Designing a minibinder against PurS

The target was the bacterial phosphoribosylformylglycinamidine synthase subunit PurS.

Target sequence: MKVRVTVMLKEGVLDPQGKAIDHALQTLGFPGVSDVRVGKIIELDVAGTDRAAVTKQAEKMASNLLANMVIEDFSVEVLA

Starting binder sequence: SKEVENILRHMPKLVEKYKNYLRKYGGSLSELRKKYLIDDLKEHLEEMGKILVKEDPSLKEEMEKLVEEYVKEIEDVANN

Predicted starting complex, target first:
């Protein structure tokens, strides 16, 4: 089954890449931008036909590897 | 500058998040997972330090020392 894991920094965690993008956008003439946050989308194929079981397996993958549980949140979606 | 002050305010908050996580869950983490977290924190602090040094190059040595000190703090928590 196709699975999408979305990973974003937790609220309150400073994002250095977001700060770099903020600065670049201001230099390019977009001064009305603030609080840029960068995340990742990880799509993978997980063996199985049971949506609930595949979801739980993907959540374990995220909590053990795909997301840094100290500073990131994640969500899992099983795609049709 | 405001950006320098903001980064200096957020560095100890970030370190404290990692310390609190390791204090709470460190006993259930593998040595490999602990090393991953420490390496991730070091990288995050280094990227924040690069932003700060870009704004004020005179702080380069102080920032490098500060990052080393924070990494030692987290290593002490991880090994306890």
């Amino acid at each position: 089954m196709k699975v999408r894991v979305t990973v974003m920094l937790k609220e309150g965690v400073l994002d250095p890449q977001g700060k770099a993008i903020d600065h670049a956008l201001q230099t390019l003439g977009f001064p009305g931008v603030s609080d840029v946050r960068v995340g990742k989308i990880i799509e993978l194929d997980v063996a199985g036909t049971d949506r609930a079981a595949v979801t739980k397996q993907a959540e374990k993958m995220a909590s053990n590897l795909l997301a840094n549980m100290v500073i990131e949140d994640f969500s899992v979606e099983v795609l049709a | 500058s405001k950006e320098v002050e903001n980064i200096l305010r957020h560095m100890p908050k970030l370190v404290e998040k990692y310390k609190n996580y390791l204090r709470k869950y460190g006993g259930s983490l593998s040595e490999l997972r602990k090393k991953y977290l420490i390496d991730d924190l070091k990288e995050h602090l280094e990227e924040m330090g690069k932003i700060l040094v870009k704004e004020d190059p005179s702080l380069k040595e102080e920032m490098e020392k500060l990052v080393e000190e924070y990494v030692k703090e987290i290593e002490d928590v991880a090994n306890n």

All structures and binding effects described here were predicted by computer, and none was measured in an experiment.

The first step was E47->Y, in the binder's second helix, where the glutamate rested against the target's P16. The result was a large predicted loss of binding, and the starting design remained the current lead. The variant could not be placed reliably on the target. Aromatic rings often stack well on proline, but this one may have been too bulky for the space.

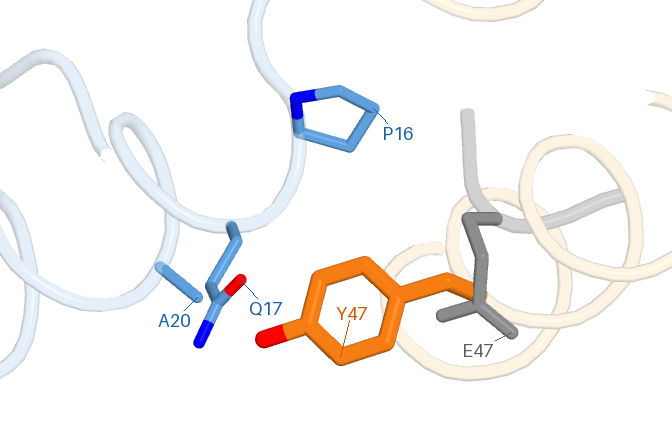
E47->Y near target residues P16, Q17 and A20, with the old side chain in gray, the new one in orange and the target's residues in blue. Only one of the repeated predictions is pictured each time, with dashes for its possible hydrogen bonds; a bond that most other predictions lack is treated as absent in the text.

Step two paired E47->M with I51->A. Both original residues touched the target's P16, and the isoleucine also reached its K19. Predicted binding was about the same, so neither mutation was kept. M47 lay against target residues P16 and Q17, while A51 made no lasting contact. The binder's E3 also picked up the target's K19, and its M48 reached P16. These additions may have offset the missing isoleucine.

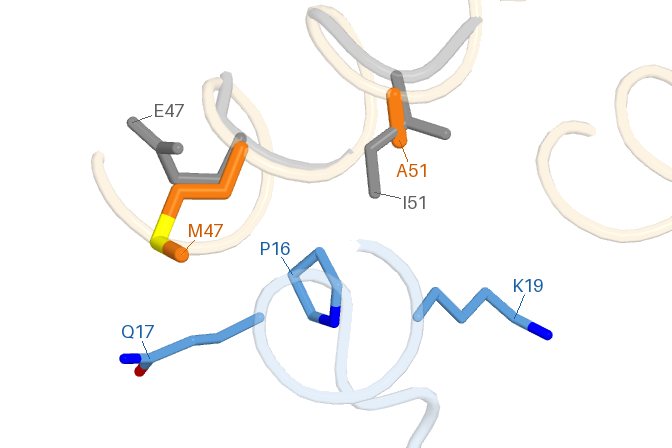
E47->M and I51->A with target residues P16, Q17 and K19.

Next came I7->W in the first helix and R33->L in the second. I7 only grazed the target's L14, while R33 hydrogen-bonded to the backbone of the target's N64. Together they were predicted to weaken binding greatly, and no dependable bound structure emerged. Crowding by tryptophan or loss of the hydrogen bond could have been responsible.

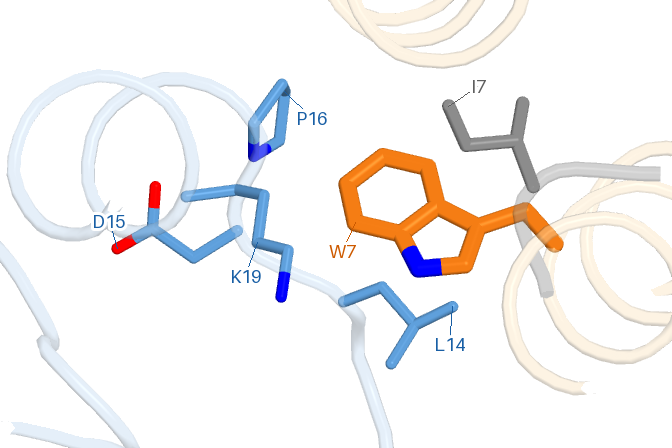
I7->W beside target residues L14, D15, P16 and K19.

Step four made the single mutation I7->R, again replacing the light touch on the target's L14. This too was a large predicted loss, with the binder's placement left uncertain. Position 7 may need a compact, nonpolar side chain despite making so little direct contact, which would also fit the tryptophan result.

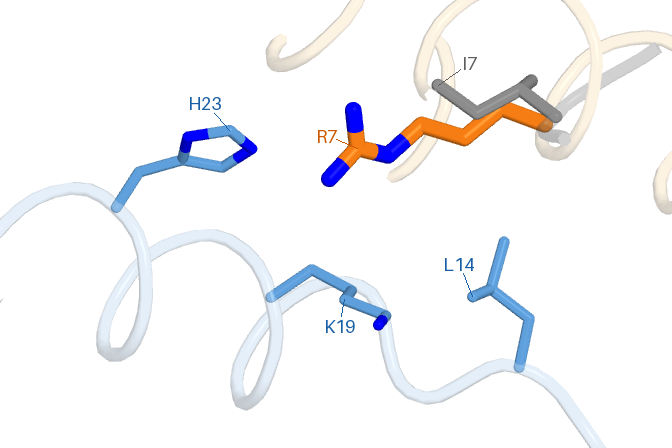
I7->R with target residues L14, K19 and H23.

Step five, L52->I, changed a second-helix residue that had no consistent contact with the target. It was predicted to strengthen binding, and the variant became the current lead. The isoleucine stayed off the target too, so the contacts do not explain the gain. A shift in the binder's own packing is one possibility.

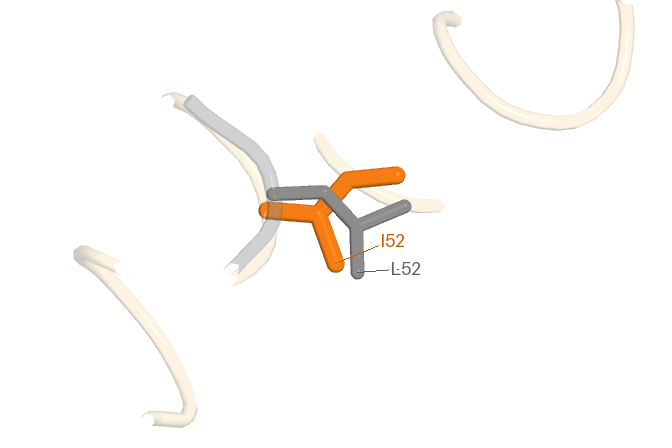
L52->I, with no target residue near enough to be drawn.

The neighboring position followed with I51->R, replacing the isoleucine that lay against the target's P16 and K19. Predicted binding fell sharply, and the mutation was dropped. There was no trustworthy complex to inspect, but arginine would bring a positive charge close to the target's K19, where repulsion is plausible.

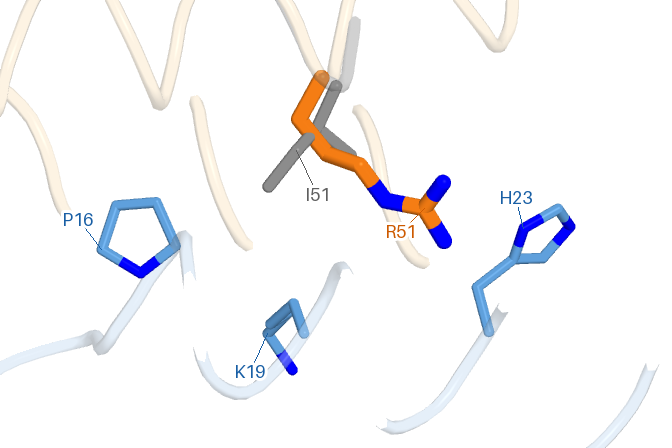
I51->R overlaid on the earlier design's pose, with target residues P16, K19 and H23.

Step seven was Y18->R. This first-helix tyrosine hydrogen-bonded to the target's N68 and nestled against its V70 and I71. The swap brought a large predicted loss and left the binding arrangement unresolved. Arginine can donate hydrogen bonds, but its flexible, charged side chain was probably a poor substitute for a ring against these hydrophobic loop residues.

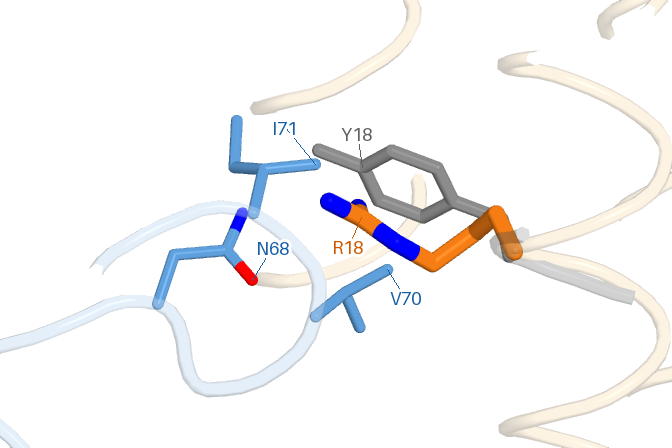
Y18->R overlaid on the earlier design's pose, with target residues N68, V70 and I71.

Step eight combined Y18->W, at that same tyrosine, with D40->T, at a second-helix aspartate that only brushed the target's N68 in the current lead. The pair was predicted to weaken binding severely, and again the binder found no clear placement. Tryptophan is larger than tyrosine and lacks its hydroxyl, while threonine lacks aspartate's carboxylate. Either change might have spoiled the fit around the target's N68.

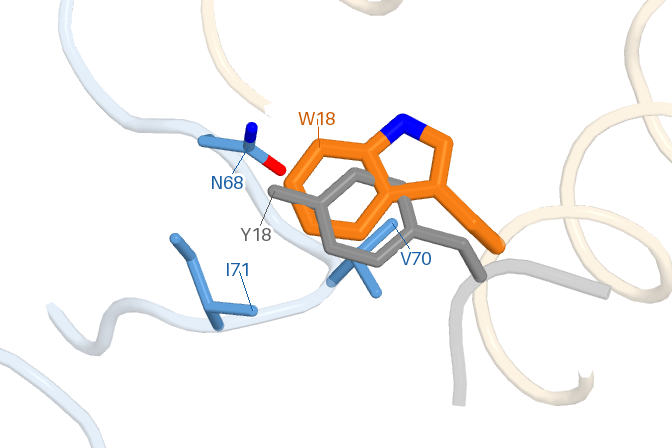
Y18->W beside target residues N68, V70 and I71.

In step nine, Y36->M replaced a second-helix tyrosine that scarcely reached the target's L65. This was a predicted gain, and it joined L52->I in the current lead. The methionine made fuller contact with L65, probably because a flexible, nonpolar chain could settle against the leucine in a way the rigid ring could not.

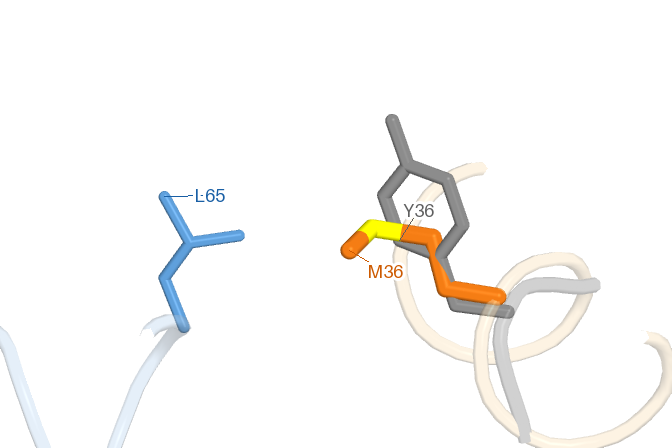
Y36->M next to the target's L65.

Step ten, M48->R, altered a second-helix methionine that sat against the target's L14. It produced a large predicted loss and was discarded. The arginine hydrogen-bonded to the backbone of L14 and touched the target's P16. However, the binder's H44 lost those same two interactions and met the target's I71 instead, and the binder's E47 lost P16. The new hydrogen bond seems to have come at the cost of displacing its neighbors and putting a charge on a hydrophobic patch.

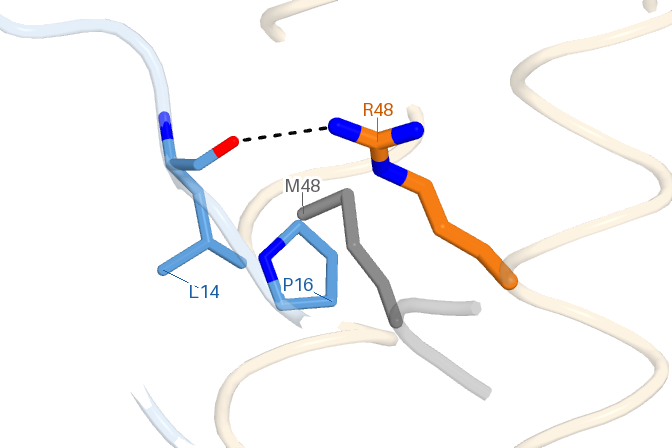
M48->R with target residues L14 and P16.

Step eleven joined Y18->T with I51->L. The tyrosine had engaged target residues N68, V70 and I71, and the isoleucine P16 and K19. The combination was predicted to weaken binding, so the current lead stood. T18 retained only a glancing contact with V70, whereas L51 kept both partners, and the binder's H44 added contacts with the target's L9 and I71. Losing the tyrosine's ring and hydrogen bond looked like the more probable cause.

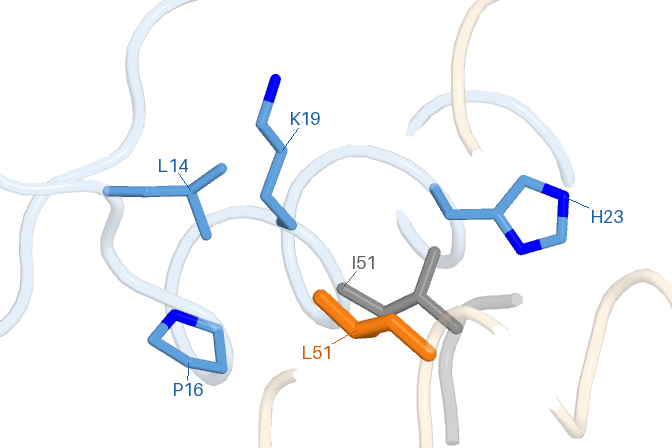
I51->L with target residues L14, P16, K19 and H23.

Step twelve again applied I51->L beside the target's P16 and K19, now with I74->V, at a third-helix position without regular target contact. The outcome was a predicted gain, and both mutations entered the current lead. L51 held the same partners as isoleucine, and V74 stayed off the target, so the contacts offer no clear explanation and neither mutation can take sole credit. The result did add to the suspicion that Y18->T had caused the preceding loss.

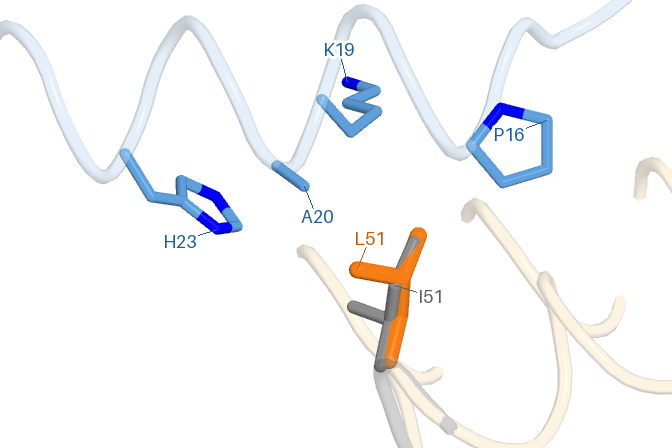
I51->L with target residues P16, K19, A20 and H23.

Step thirteen introduced R33->H and D40->K. In the current lead, R33 leaned on the target's N64 and D40 hydrogen-bonded to its N68. Binding was predicted to be far weaker, and the complex could not be modelled with confidence. Lysine reverses the charge at position 40 and cannot accept a hydrogen bond as aspartate does, while histidine has less reach than arginine. Either could have mattered.

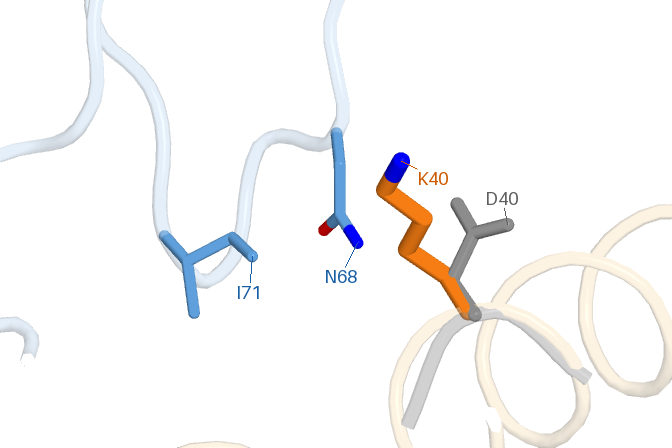
D40->K overlaid on the earlier design's pose, with target residues N68 and I71.

Then came E47->I with L51->P. Both old side chains touched the target's P16, and the leucine also met its K19. A large predicted loss ruled the pair out. I47 still reached P16, but P51 had no stable hold on the target. Proline was the likelier culprit, since it lacks the backbone hydrogen that a helix needs, and alanine there had given up the same contacts in step two without a net penalty.

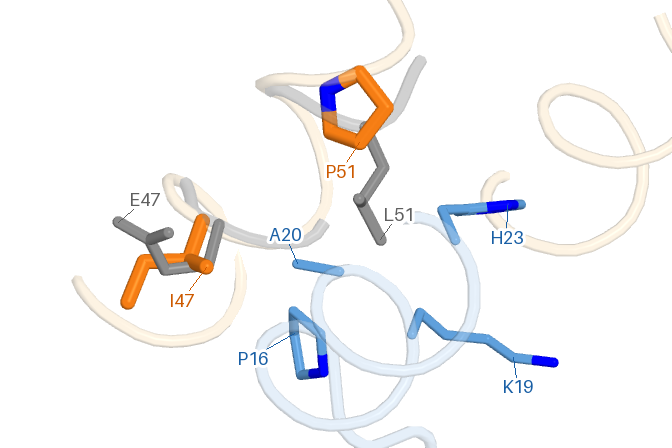
E47->I and L51->P with target residues P16, K19, A20 and H23.

Step fifteen, E3->Y, replaced a first-helix glutamate that by then hydrogen-bonded to the target's H23. Predicted binding was essentially unchanged, and the glutamate stayed. The tyrosine only skimmed the target's K19 and H23, but the binder's N6 formed a hydrogen bond to K19, perhaps making up for the one lost.

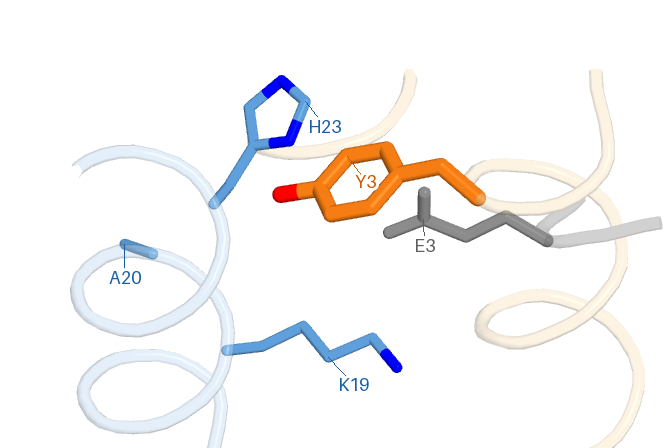
E3->Y near target residues K19, A20 and H23.

Step sixteen was H10->E, at a first-helix histidine lying against the target's L14. It made little difference to predicted binding and was not adopted. The glutamate touched L14 as well, suggesting that this contact did not require a ring.

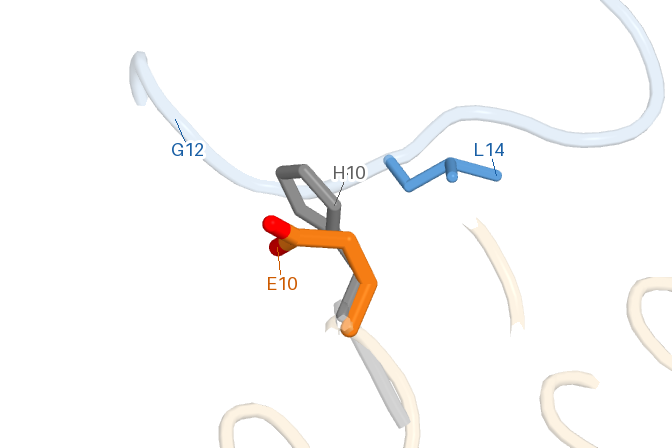
H10->E beside target residues G12 and L14.

The best design overall was the one from step twelve, carrying Y36->M, I51->L, L52->I and I74->V. It showed a large predicted gain over the start, and its interface was modelled with confidence.

Final binder sequence: SKEVENILRHMPKLVEKYKNYLRKYGGSLSELRKKMLIDDLKEHLEEMGKLIVKEDPSLKEEMEKLVEEYVKEVEDVANN

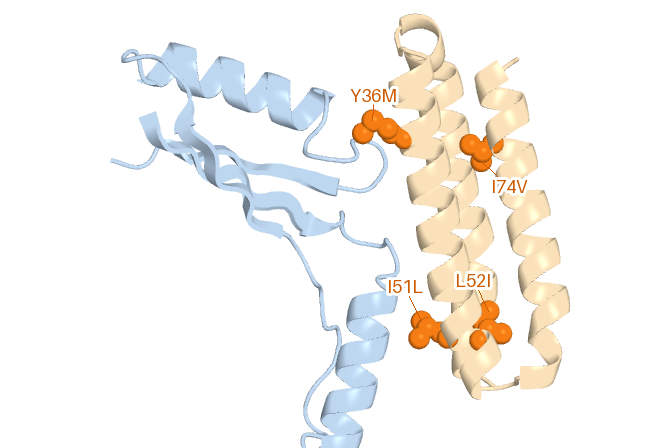
The whole final complex, with the target in pale blue, the binder in pale orange and the side chains that differ from the start as orange spheres.

Taken together, the predictions favored a binder whose first two helices covered two largely hydrophobic patches of PurS. Against the target's stretch from N64 to I71, they favored tyrosine at binder position 18, supplying both a ring and a hydrogen bond, and a flexible methionine at 36. The binder's Y21 and L37 added nonpolar contact but were never varied. Its long R33 and hydrogen-bonding D40 looked worth keeping, though each was changed only alongside another mutation.

Against the target's stretch from V13 to K19, the favored binder had methionine at 48, an aliphatic residue such as leucine at 51, a compact isoleucine at 7, and H44 left free to bond with the backbone of the target's L14. Binder positions 3 and 10 each tolerated a substitution, while isoleucine at 52 helped without steady target contact. The predictions argued against arginine at 7, 18, 48 or 51 and tyrosine at 47. Less directly, they also argued against shrinking Y18, reversing the charge at 40, or putting proline at 51 in the second helix.